The target is an ABC transporter substrate-binding protein from a Euryarchaeota archaeon, possibly just one domain of it: MHIEWTFLKMSHSDPLVMAFKGGSMDRASPSASLANVLDSRSIVSMVSLVSYMRNSKDLFLLQEPVISFAGQTLSTLLVSRNNDMQKNMEIAVSADTETTKWYMSNVLKSMGIEYILRSSEYIEAEDLLNEADYALVIGDEALKVFSTRIRILLDIGYEFLRIFQMFPLYAVSVTREDNYKILKDWIADSDKYKDECAEKLAARIDISTALARRYYGNVRYRPDRSAEKTLSFVRKSITV

The starting design is a 75-residue minibinder: MDYLKLDGEEFAEELLEKGASYDELYEVYEIAQINNGNEVEDVDSDDEAKELFINIVDYSDDKEMIVVLAKAIAE

Folding the sequences together gives this model.
């Protein structure tokens, strides 16, 4: 069966999924979403920015939708139980965090901070912090941190914005079709679903509705001048 | 240009002179309010958009953030 769109499973994409009026669709992890478009199981996939950059030769980039954050991400966090920022940190990281890791590398390098990464099979903040004194926590697990005593040292996406004066771009829409066009402007309607998605998210992961509404309030699905700047910056800078 | 030294009117005029739209001024206001957990006012006109931008610049506790947002969105 042929899928028109694959969206990412992450909560930031829920309003896009609710607004979607294209055709058949699926939701997948970042790696599976990339595989879907590369294997022609999906006409379009949303993929992480780093995945796009590593595979850009085979893919056409759509102008929209994107996943970007205009301010605090609340969902890309450097954390520790008891430690402050230090010049040398060992940071536990999960799989499927390549784009956030890339932004973190730029933020920490700008601060003159060295670090090493410890790969982990876990995604939960407590499990990651059992493996190292510092952890990079993303997505729903990062949002849960706000209800704990775990210390938040940096919001990586927010620090990227503050330092580089451009919004971090986390995901883009890609296709193997040269002239694919979105025929209905369903992306414009995605903002209408943010409040409903915030209520559902808050209930699902046991966080306050206020926090969930702040999270969705900062997600951007349509590019602006900053998106062009960020794409250019990543193209020139990415070595992985 | 050191935008931190401009008041809201001067900052708005400088951005408009350099090619920013009134929609982009409103967007800076909107994003600033969302990041602070504040409600966002709707607008019906360019004059209202500009006034909201001026107010967020003149009364913000974190003008550096407003400048960062303006550079990201409107420059």
């Amino acid at each position: 069966m042929h899928i028109e769109w694959t969206f990412l499973k992450m909560s930031h994409s829920d309003p896009l999924v609710m607004a979607f009026k294209g055709g058949s669709m699926d939701r997948a992890s970042p790696s599976a979403s990339l595989a879907n478009v590369l294997d022609s199981r999906s006409i379009v996939s949303m993929v992480s920015l780093v995945s796009y950059m590593r595979n850009s030769k085979d893919l056409f980039l759509l102008q929209e939708p994107v996943i970007s954050f205009a301010g605090q991400t609340l969902s890309t966090l450097l954390v520790s139980r008891n430690n402050d920022m230090q010049k040398n940190m060992e940071i536990a990281v999960s799989a499927d965090t390549e784009t956030t890791k890339w932004y973190m590398s730029n933020v920490l390098k700008s601060m003159g901070i060295e670090y090493i990464l410890r790969s982990s099979e876990y995604i939960e903040a407590e499990d990651l912090l059992n493996e190292a004194d510092y952890a990079l926590v993303i997505g729903d697990e990062a949002l849960k941190v706000f209800s704990t005593r775990i210390r938040i040292l940096l919001d990586i996406g927010y620090e990227f914005l503050r330092i580089f004066q451009m919004f971090p771009l986390y995901a883009v829409s890609v296709t193997r079709e040269d002239n694919y066009k979105i025929l209905k402007d369903w992306i414009a309607d995605s903002d209408k679903y943010k409040d409903e998605c915030a209520e559902k998210l808050a209930a699902r992961i046991d966080i306050s509705t206020a926090l969930a509404r702040r999270y969705y309030g900062n997600v951007r699905y349509r590019p602006d001048r900053s998106a062009e700047k960020t794409l250019s910056f990543v193209r020139k800078s990415i070595t992985v | 240009m050191d935008y931190l030294k401009l008041d809201g009117e001067e900052f708005a005029e400088e951005l408009l002179e350099k090619g920013a739209s009134y929609d982009e001024l409103y967007e800076v206001y909107e994003i600033a309010q969302i990041n602070n957990g504040n409600e966002v006012e709707d607008v019906d006109s360019d004059d209202e958009a500009k006034e909201l931008f001026i107010n967020i610049v003149d009364y913000s506790d974190d003008k550096e953030m407003i400048v960062v947002l303006a550079k990201a969105i409107a420059e």

The site combines a nonpolar patch, around the target's Leu161 and Phe167, with several basic side chains. From the binder's helix 2, Glu24 and Glu27 form salt bridges to target Arg225 and Arg220, Ile31 rests against target Ala70 and Phe167, and Asn35 hydrogen bonds to target Asn218 and the backbone of Ala70 and Gln72. From helix 4, Val68 meets target Leu161, Arg162 and Gln165, while Leu69, Ala72 and Ile73 gather around target Phe167.

Every structure and change in binding here is predicted, not measured. Each mutant is compared with its parent, the best design up to that point.

With histidine in place of Glu27 and methionine in place of Val68, the binder's predicted hold on the target is far weaker. Histidine only grazes target Arg220, so that salt bridge is gone, and the longer methionine reaches target Tyr158 while giving up Gln165. Lost charge pairing and added bulk are both plausible causes.

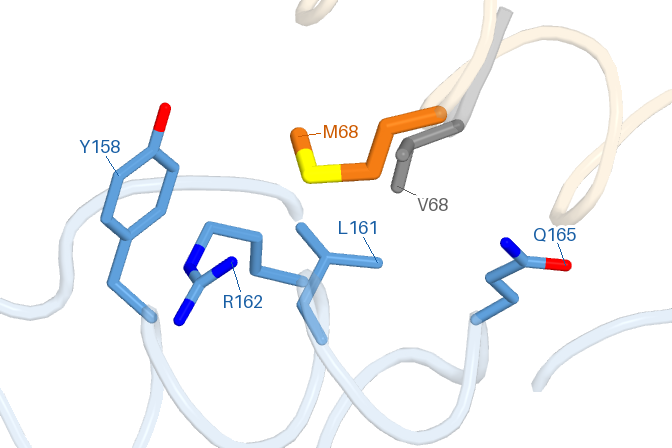
Methionine (orange) in place of Val68 (gray), with target Tyr158, Leu161, Arg162 and Gln165 in blue. Throughout, dashed lines are the polar contacts of just the one model drawn; the description keeps to bonds found in a majority of the models.

Bearing leucine in place of Glu27 and lysine in place of Glu75, the binder is predicted to bind much less strongly. It has no reliable modelled placement, so there are no new contacts to interpret. In the parent, these glutamates meet target Arg220 and Lys229, the latter through a backbone hydrogen bond. Making the binder more positive may suit this basic surface poorly.

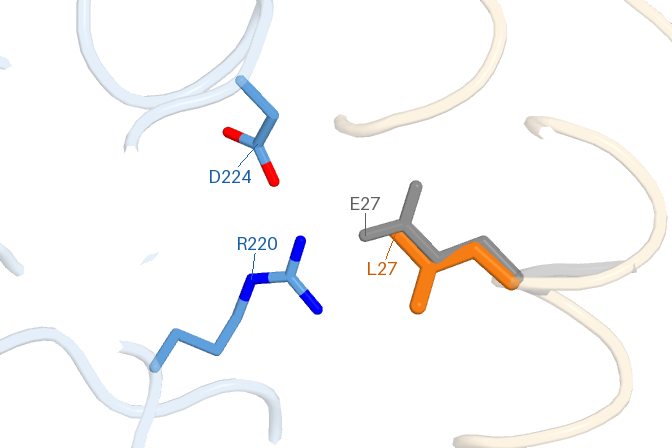
Leucine in place of Glu27, overlaid on the parent's pose beside target Arg220 and Asp224.

In the mutant with tryptophan in place of Glu27 and histidine in place of Ile34, the computed interaction is weakened. Neither new ring settles against the target, so helix 2 loses its bridge to Arg220 and its contact with Gly217. Binder Asn35 also drops its hydrogen bond to target Gln72, suggesting that the disturbance spreads beyond the edited positions.

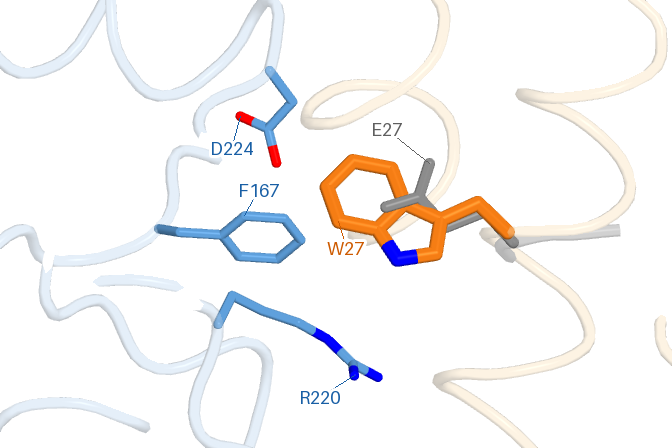
Tryptophan in place of Glu27, with target Phe167, Arg220 and Asp224.

The binder with phenylalanine in place of Asn36 and valine in place of Ile73 is predicted to outbind the parent, and both edits carry forward. Position 36, in helix 2, has no lasting target contact before or after. The smaller valine stays against target Phe167 and adds a backbone hydrogen bond to Arg225.

Elsewhere, binder Asn35 gains a backbone hydrogen bond to target Arg214, and binder Met65 reaches target Gln72. The losses include binder Glu27's salt bridge and Lys71's backbone bond to target Lys229. The binder may be seated more comfortably overall, but neither edit can take the credit alone.

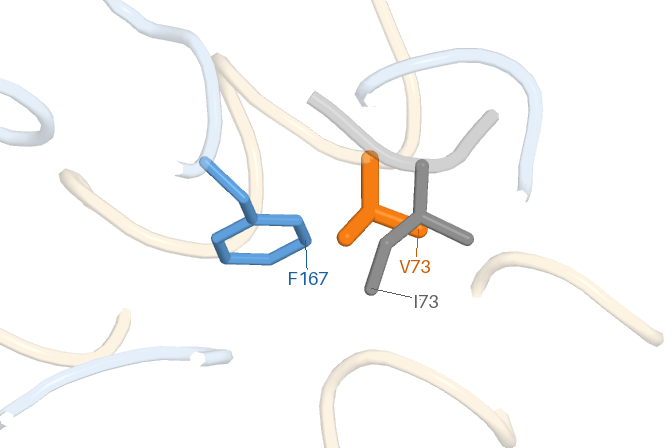
Valine in place of Ile73, beside target Phe167.

Against this new parent, tyrosine in place of Lys50 and isoleucine in place of Leu69 are predicted to leave binding about the same, so neither is kept. Position 50, in helix 3, does not engage the target either way. Isoleucine loses leucine's contact with target Phe167, which suggests that this particular contact is dispensable here.

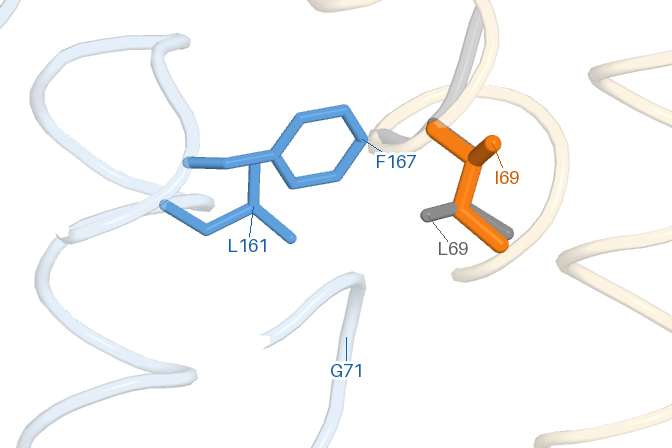
Isoleucine in place of Leu69, with target Gly71, Leu161 and Phe167.

With alanine in place of Met65 and arginine in place of Lys71, the binder's modelled hold is far weaker. Methionine lies against target Gln72 and Tyr158, whereas alanine only brushes Tyr158. Arginine keeps the contact with target Gln165, and the binder's C-terminal end even gains backbone hydrogen bonds to Arg225 and Lys229. The contacts point toward lost methionine packing, though arginine could also contribute.

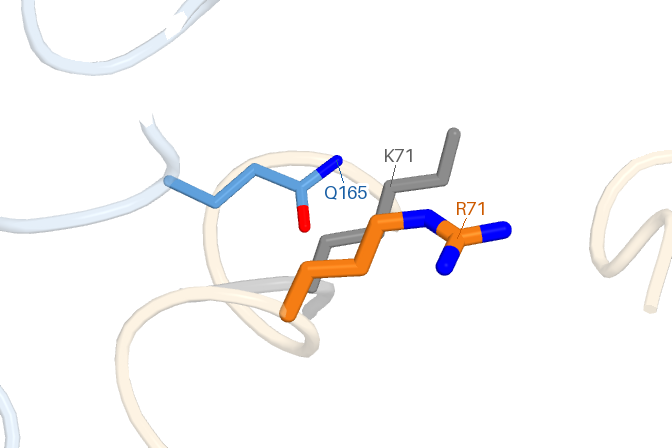
Arginine in place of Lys71, beside target Gln165.

Bearing valine in place of Ile66 and alanine in place of Val68, the binder is predicted to bind more strongly, and this mutant becomes the parent. Position 66 makes no sustained target contact in either form. Alanine, although smaller than valine, still meets target Leu161 and Arg162 and adds Gln165.

Binder Asp62 now forms a salt bridge with target Arg162, and binder Glu27 regains its bridge to Arg220, while contacts with target Gly217 and Arg214 fall away. One reading is that alanine, which also favors helices, lets helix 4 settle closer. An indirect effect from position 66 remains possible.

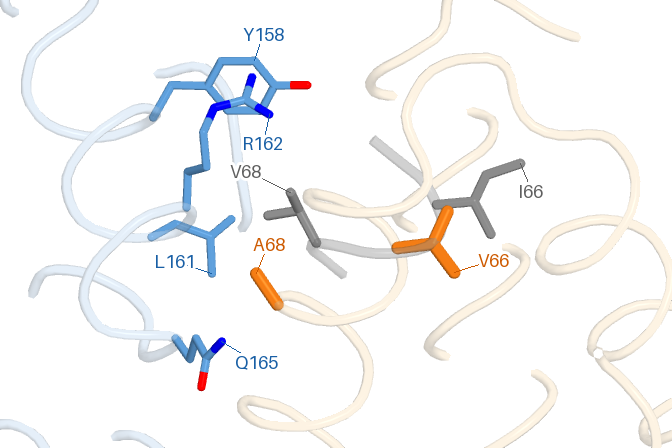
Alanine in place of Val68 and valine in place of Ile66, with target Tyr158, Leu161, Arg162 and Gln165.

In the mutant with glutamine in place of Phe36 and threonine in place of Val73, the predicted interaction is weakened. Both side chains at 36 merely skim the target. Threonine has roughly valine's shape but trades a methyl for a hydroxyl, and it scarcely meets target Phe167. That aromatic ring probably prefers a nonpolar neighbor, although binder Glu27's salt bridge and Glu75's backbone hydrogen bond disappear too.

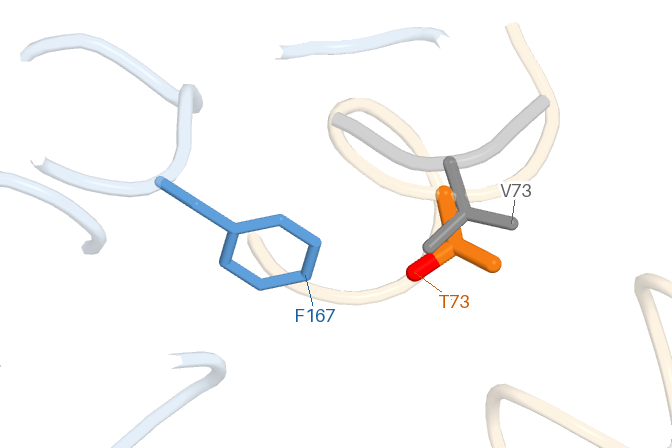
Threonine in place of Val73, beside target Phe167.

The binder with serine in place of Lys71 and threonine in place of Ala72 is predicted to underperform the parent by a wide margin. Serine still touches target Gln165 but loses the hydrogen bonds to it and to Lys229. Threonine keeps target Phe167 and loses Met166, and binder Glu27's bridge also breaks. A branched side chain may fit badly at 72, and both replacements are less favorable in a helix.

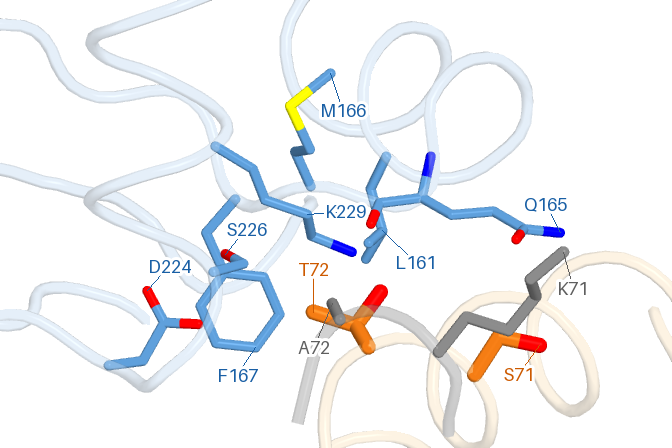
Threonine in place of Ala72 and serine in place of Lys71, with target residues including Gln165, Met166, Phe167 and Lys229.

Against the parent, lysine in place of Glu17 and glycine in place of Glu75 are expected to leave binding essentially unchanged. Position 17, in helix 1, stays off the interface, which may be why reversing its charge is tolerated. The terminal glycine loses the backbone hydrogen bond to target Lys229 and only grazes that residue and Arg225, at no evident net cost.

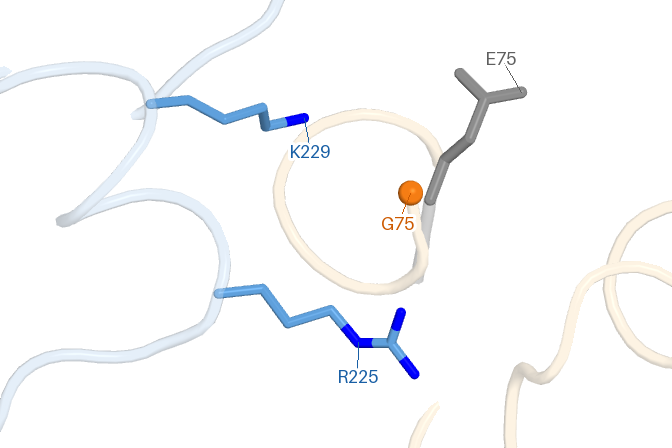
Glycine in place of Glu75, with target Arg225 and Lys229.

With valine in place of Ile56 and glycine in place of Glu75, the binder's computed hold is about the same. Neither side chain at 56, in helix 3, engages the target. The terminus again lets go of target Lys229, and binder Lys71 loses its hydrogen bond to target Gln165, so that bond also looks nonessential.

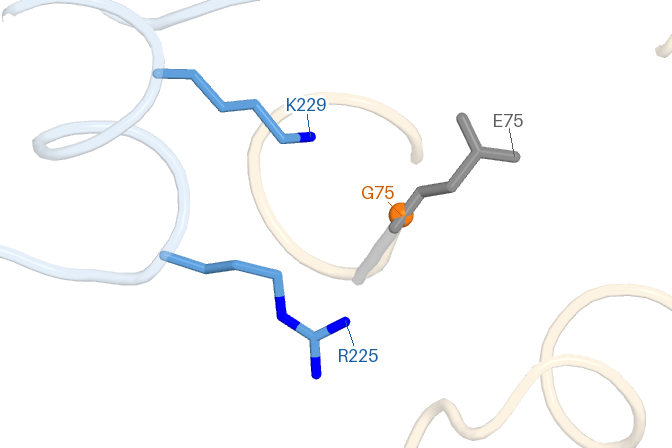
Glycine in place of Glu75, near target Arg225 and Lys229.

Bearing glutamate in place of Asp44 and glycine in place of Glu75, the binder is predicted to bind with similar strength. The edit at 44 keeps the charge in a loop that has no regular target contact. Glycine loosens the terminal contact as before, adding to the evidence that binder Glu75 contributes little.

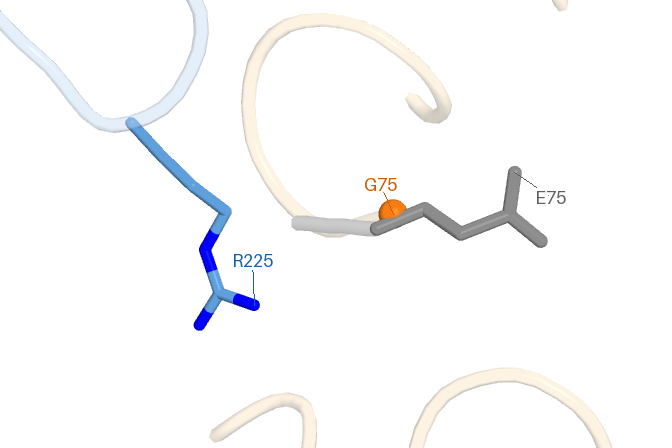
Glycine in place of Glu75, beside target Arg225.

The binder with leucine in place of Lys71 and glycine in place of Glu75 roughly matches the parent in predicted binding, so the parent again stays. Leucine's side chain cannot hydrogen bond to target Gln165, but it still lies against it, and the backbone bond to Lys229 survives. With glycine behaving as before, position 71 appears not to need a positive charge.

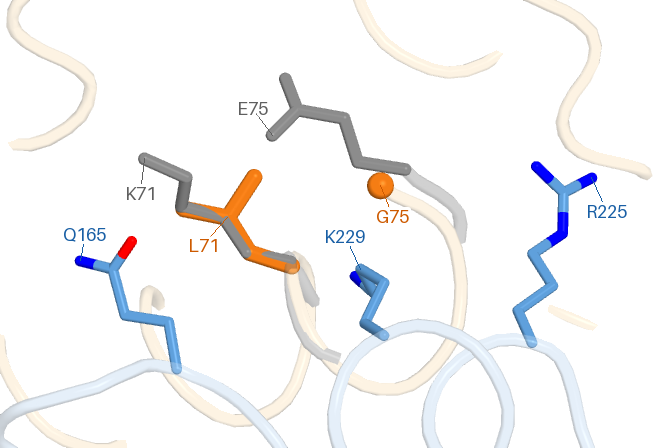
Leucine in place of Lys71 and glycine in place of Glu75, with target Gln165, Arg225 and Lys229.

Against the parent, glutamine in place of Asp62 and tyrosine in place of Met65 are predicted to make a far poorer binder. Glutamine, in the loop before helix 4, trades the salt bridge with target Arg162 for a hydrogen bond to Tyr158. Tyrosine keeps target Tyr158 and Leu161 but leaves Arg162, reaching over to Gly71 and the backbone of Ala70.

Binder Asn35 loses its own contacts with those same loop residues, so the large ring may be displacing it. Binder Glu64 picks up a bridge to target Arg162, but the new contacts evidently do not make up for what is lost.

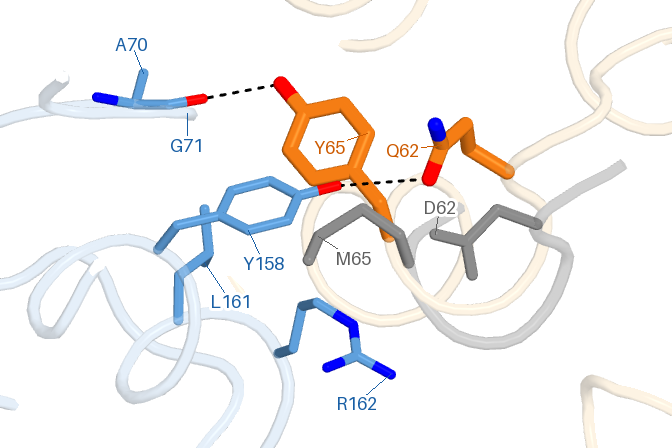
Tyrosine in place of Met65 and glutamine in place of Asp62, with target Ala70, Gly71, Tyr158, Leu161 and Arg162.

With glutamine in place of Glu27 and alanine in place of Met65, the binder's predicted hold is weaker. Glutamine is about glutamate's size but uncharged, and it fails to engage target Arg220. Alanine gives up most of methionine's contact with target Tyr158, Leu161 and Arg162, and binder Ala68 slips off Arg162 and Gln165. Either edit could be responsible, and a new bridge from binder Glu64 to Arg162 does not rescue the mutant.

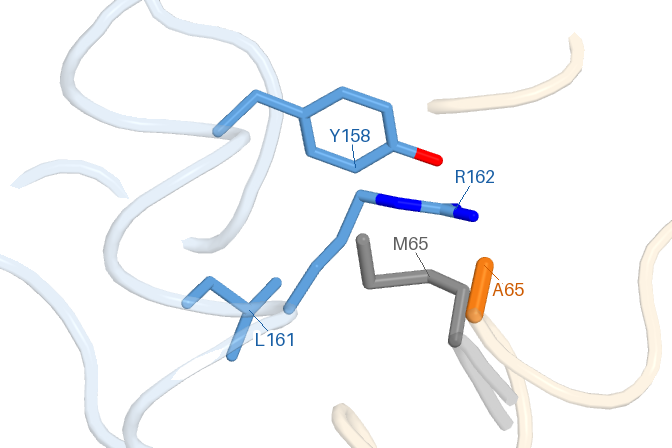
Alanine in place of Met65, with target Tyr158, Leu161 and Arg162.

Bearing serine in place of Asp62 and arginine in place of Lys71, the binder is expected to bind much less strongly. Its position on the target is too uncertain for contacts to explain this. Serine cannot reproduce aspartate's salt bridge to target Arg162, which is one possible cause. However, arginine at 71 also features in an earlier large drop, so it remains a suspect.

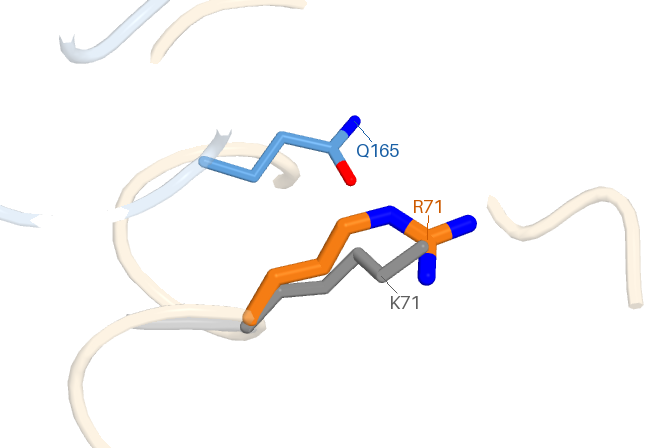
Arginine in place of Lys71, overlaid on the parent's pose beside target Gln165.

In the mutant with leucine in place of Glu24 and leucine in place of Ala68, the modelled interaction is greatly weakened. Position 24 loses its salt bridge to target Arg225. Leucine at 68 reaches target Tyr158 and leaves Gln165, just as methionine does there. Binder Asp62 also loses target Arg162, and binder Met65 loses Leu161. This fits the idea that bulk at 68 props helix 4 away, though the missing acid at 24 could matter as much.

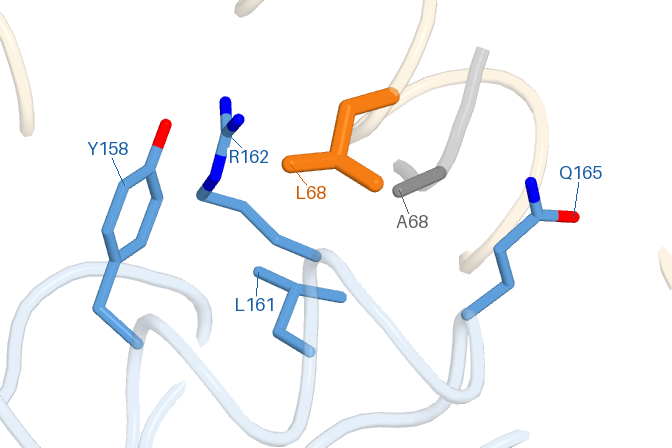
Leucine in place of Ala68, with target Tyr158, Leu161, Arg162 and Gln165.

The best design overall has phenylalanine in place of Asn36, valine in place of Ile66, alanine in place of Val68 and valine in place of Ile73. It is predicted to bind far better than the start, and its interface is modelled with confidence.

Its sequence is: MDYLKLDGEEFAEELLEKGASYDELYEVYEIAQINFGNEVEDVDSDDEAKELFINIVDYSDDKEMVVALAKAVAE

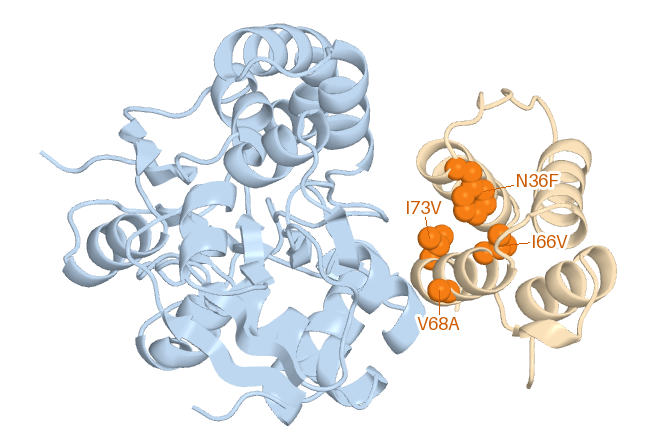
The final complex, with the target in pale blue, the binder in pale orange and the side chains that differ from the start as orange spheres.

Because the edits come in pairs, preferences at single positions are inferences. The predictions favor a compact, nonpolar face on the binder's helix 4. That means flexible methionine at 65 against target Tyr158, Leu161 and Arg162, alanine at 68 against Leu161, Arg162 and Gln165, alanine at 72 against Met166 and Phe167, and valine at 73 against Phe167.

Around that face, they favor acids at binder positions 24, 27 and 62, opposite target Arg225, Arg220 and Arg162. Every mutant replacing Glu27 fares worse, although one improved design keeps that glutamate without its bridge. Binder Ile31 and Asn35 meet the target loop around Ala70, but neither is tested by an edit. There appears to be room for isoleucine at binder position 69, leucine at 71 and glycine at 75.

The predictions argue against removing those arginine-facing acids, putting bulky side chains at 68, using alanine or tyrosine at 65, and introducing threonine at 72 or 73. Serine and arginine at 71 also deserve caution, since they appear only in mutants with much weaker predicted binding.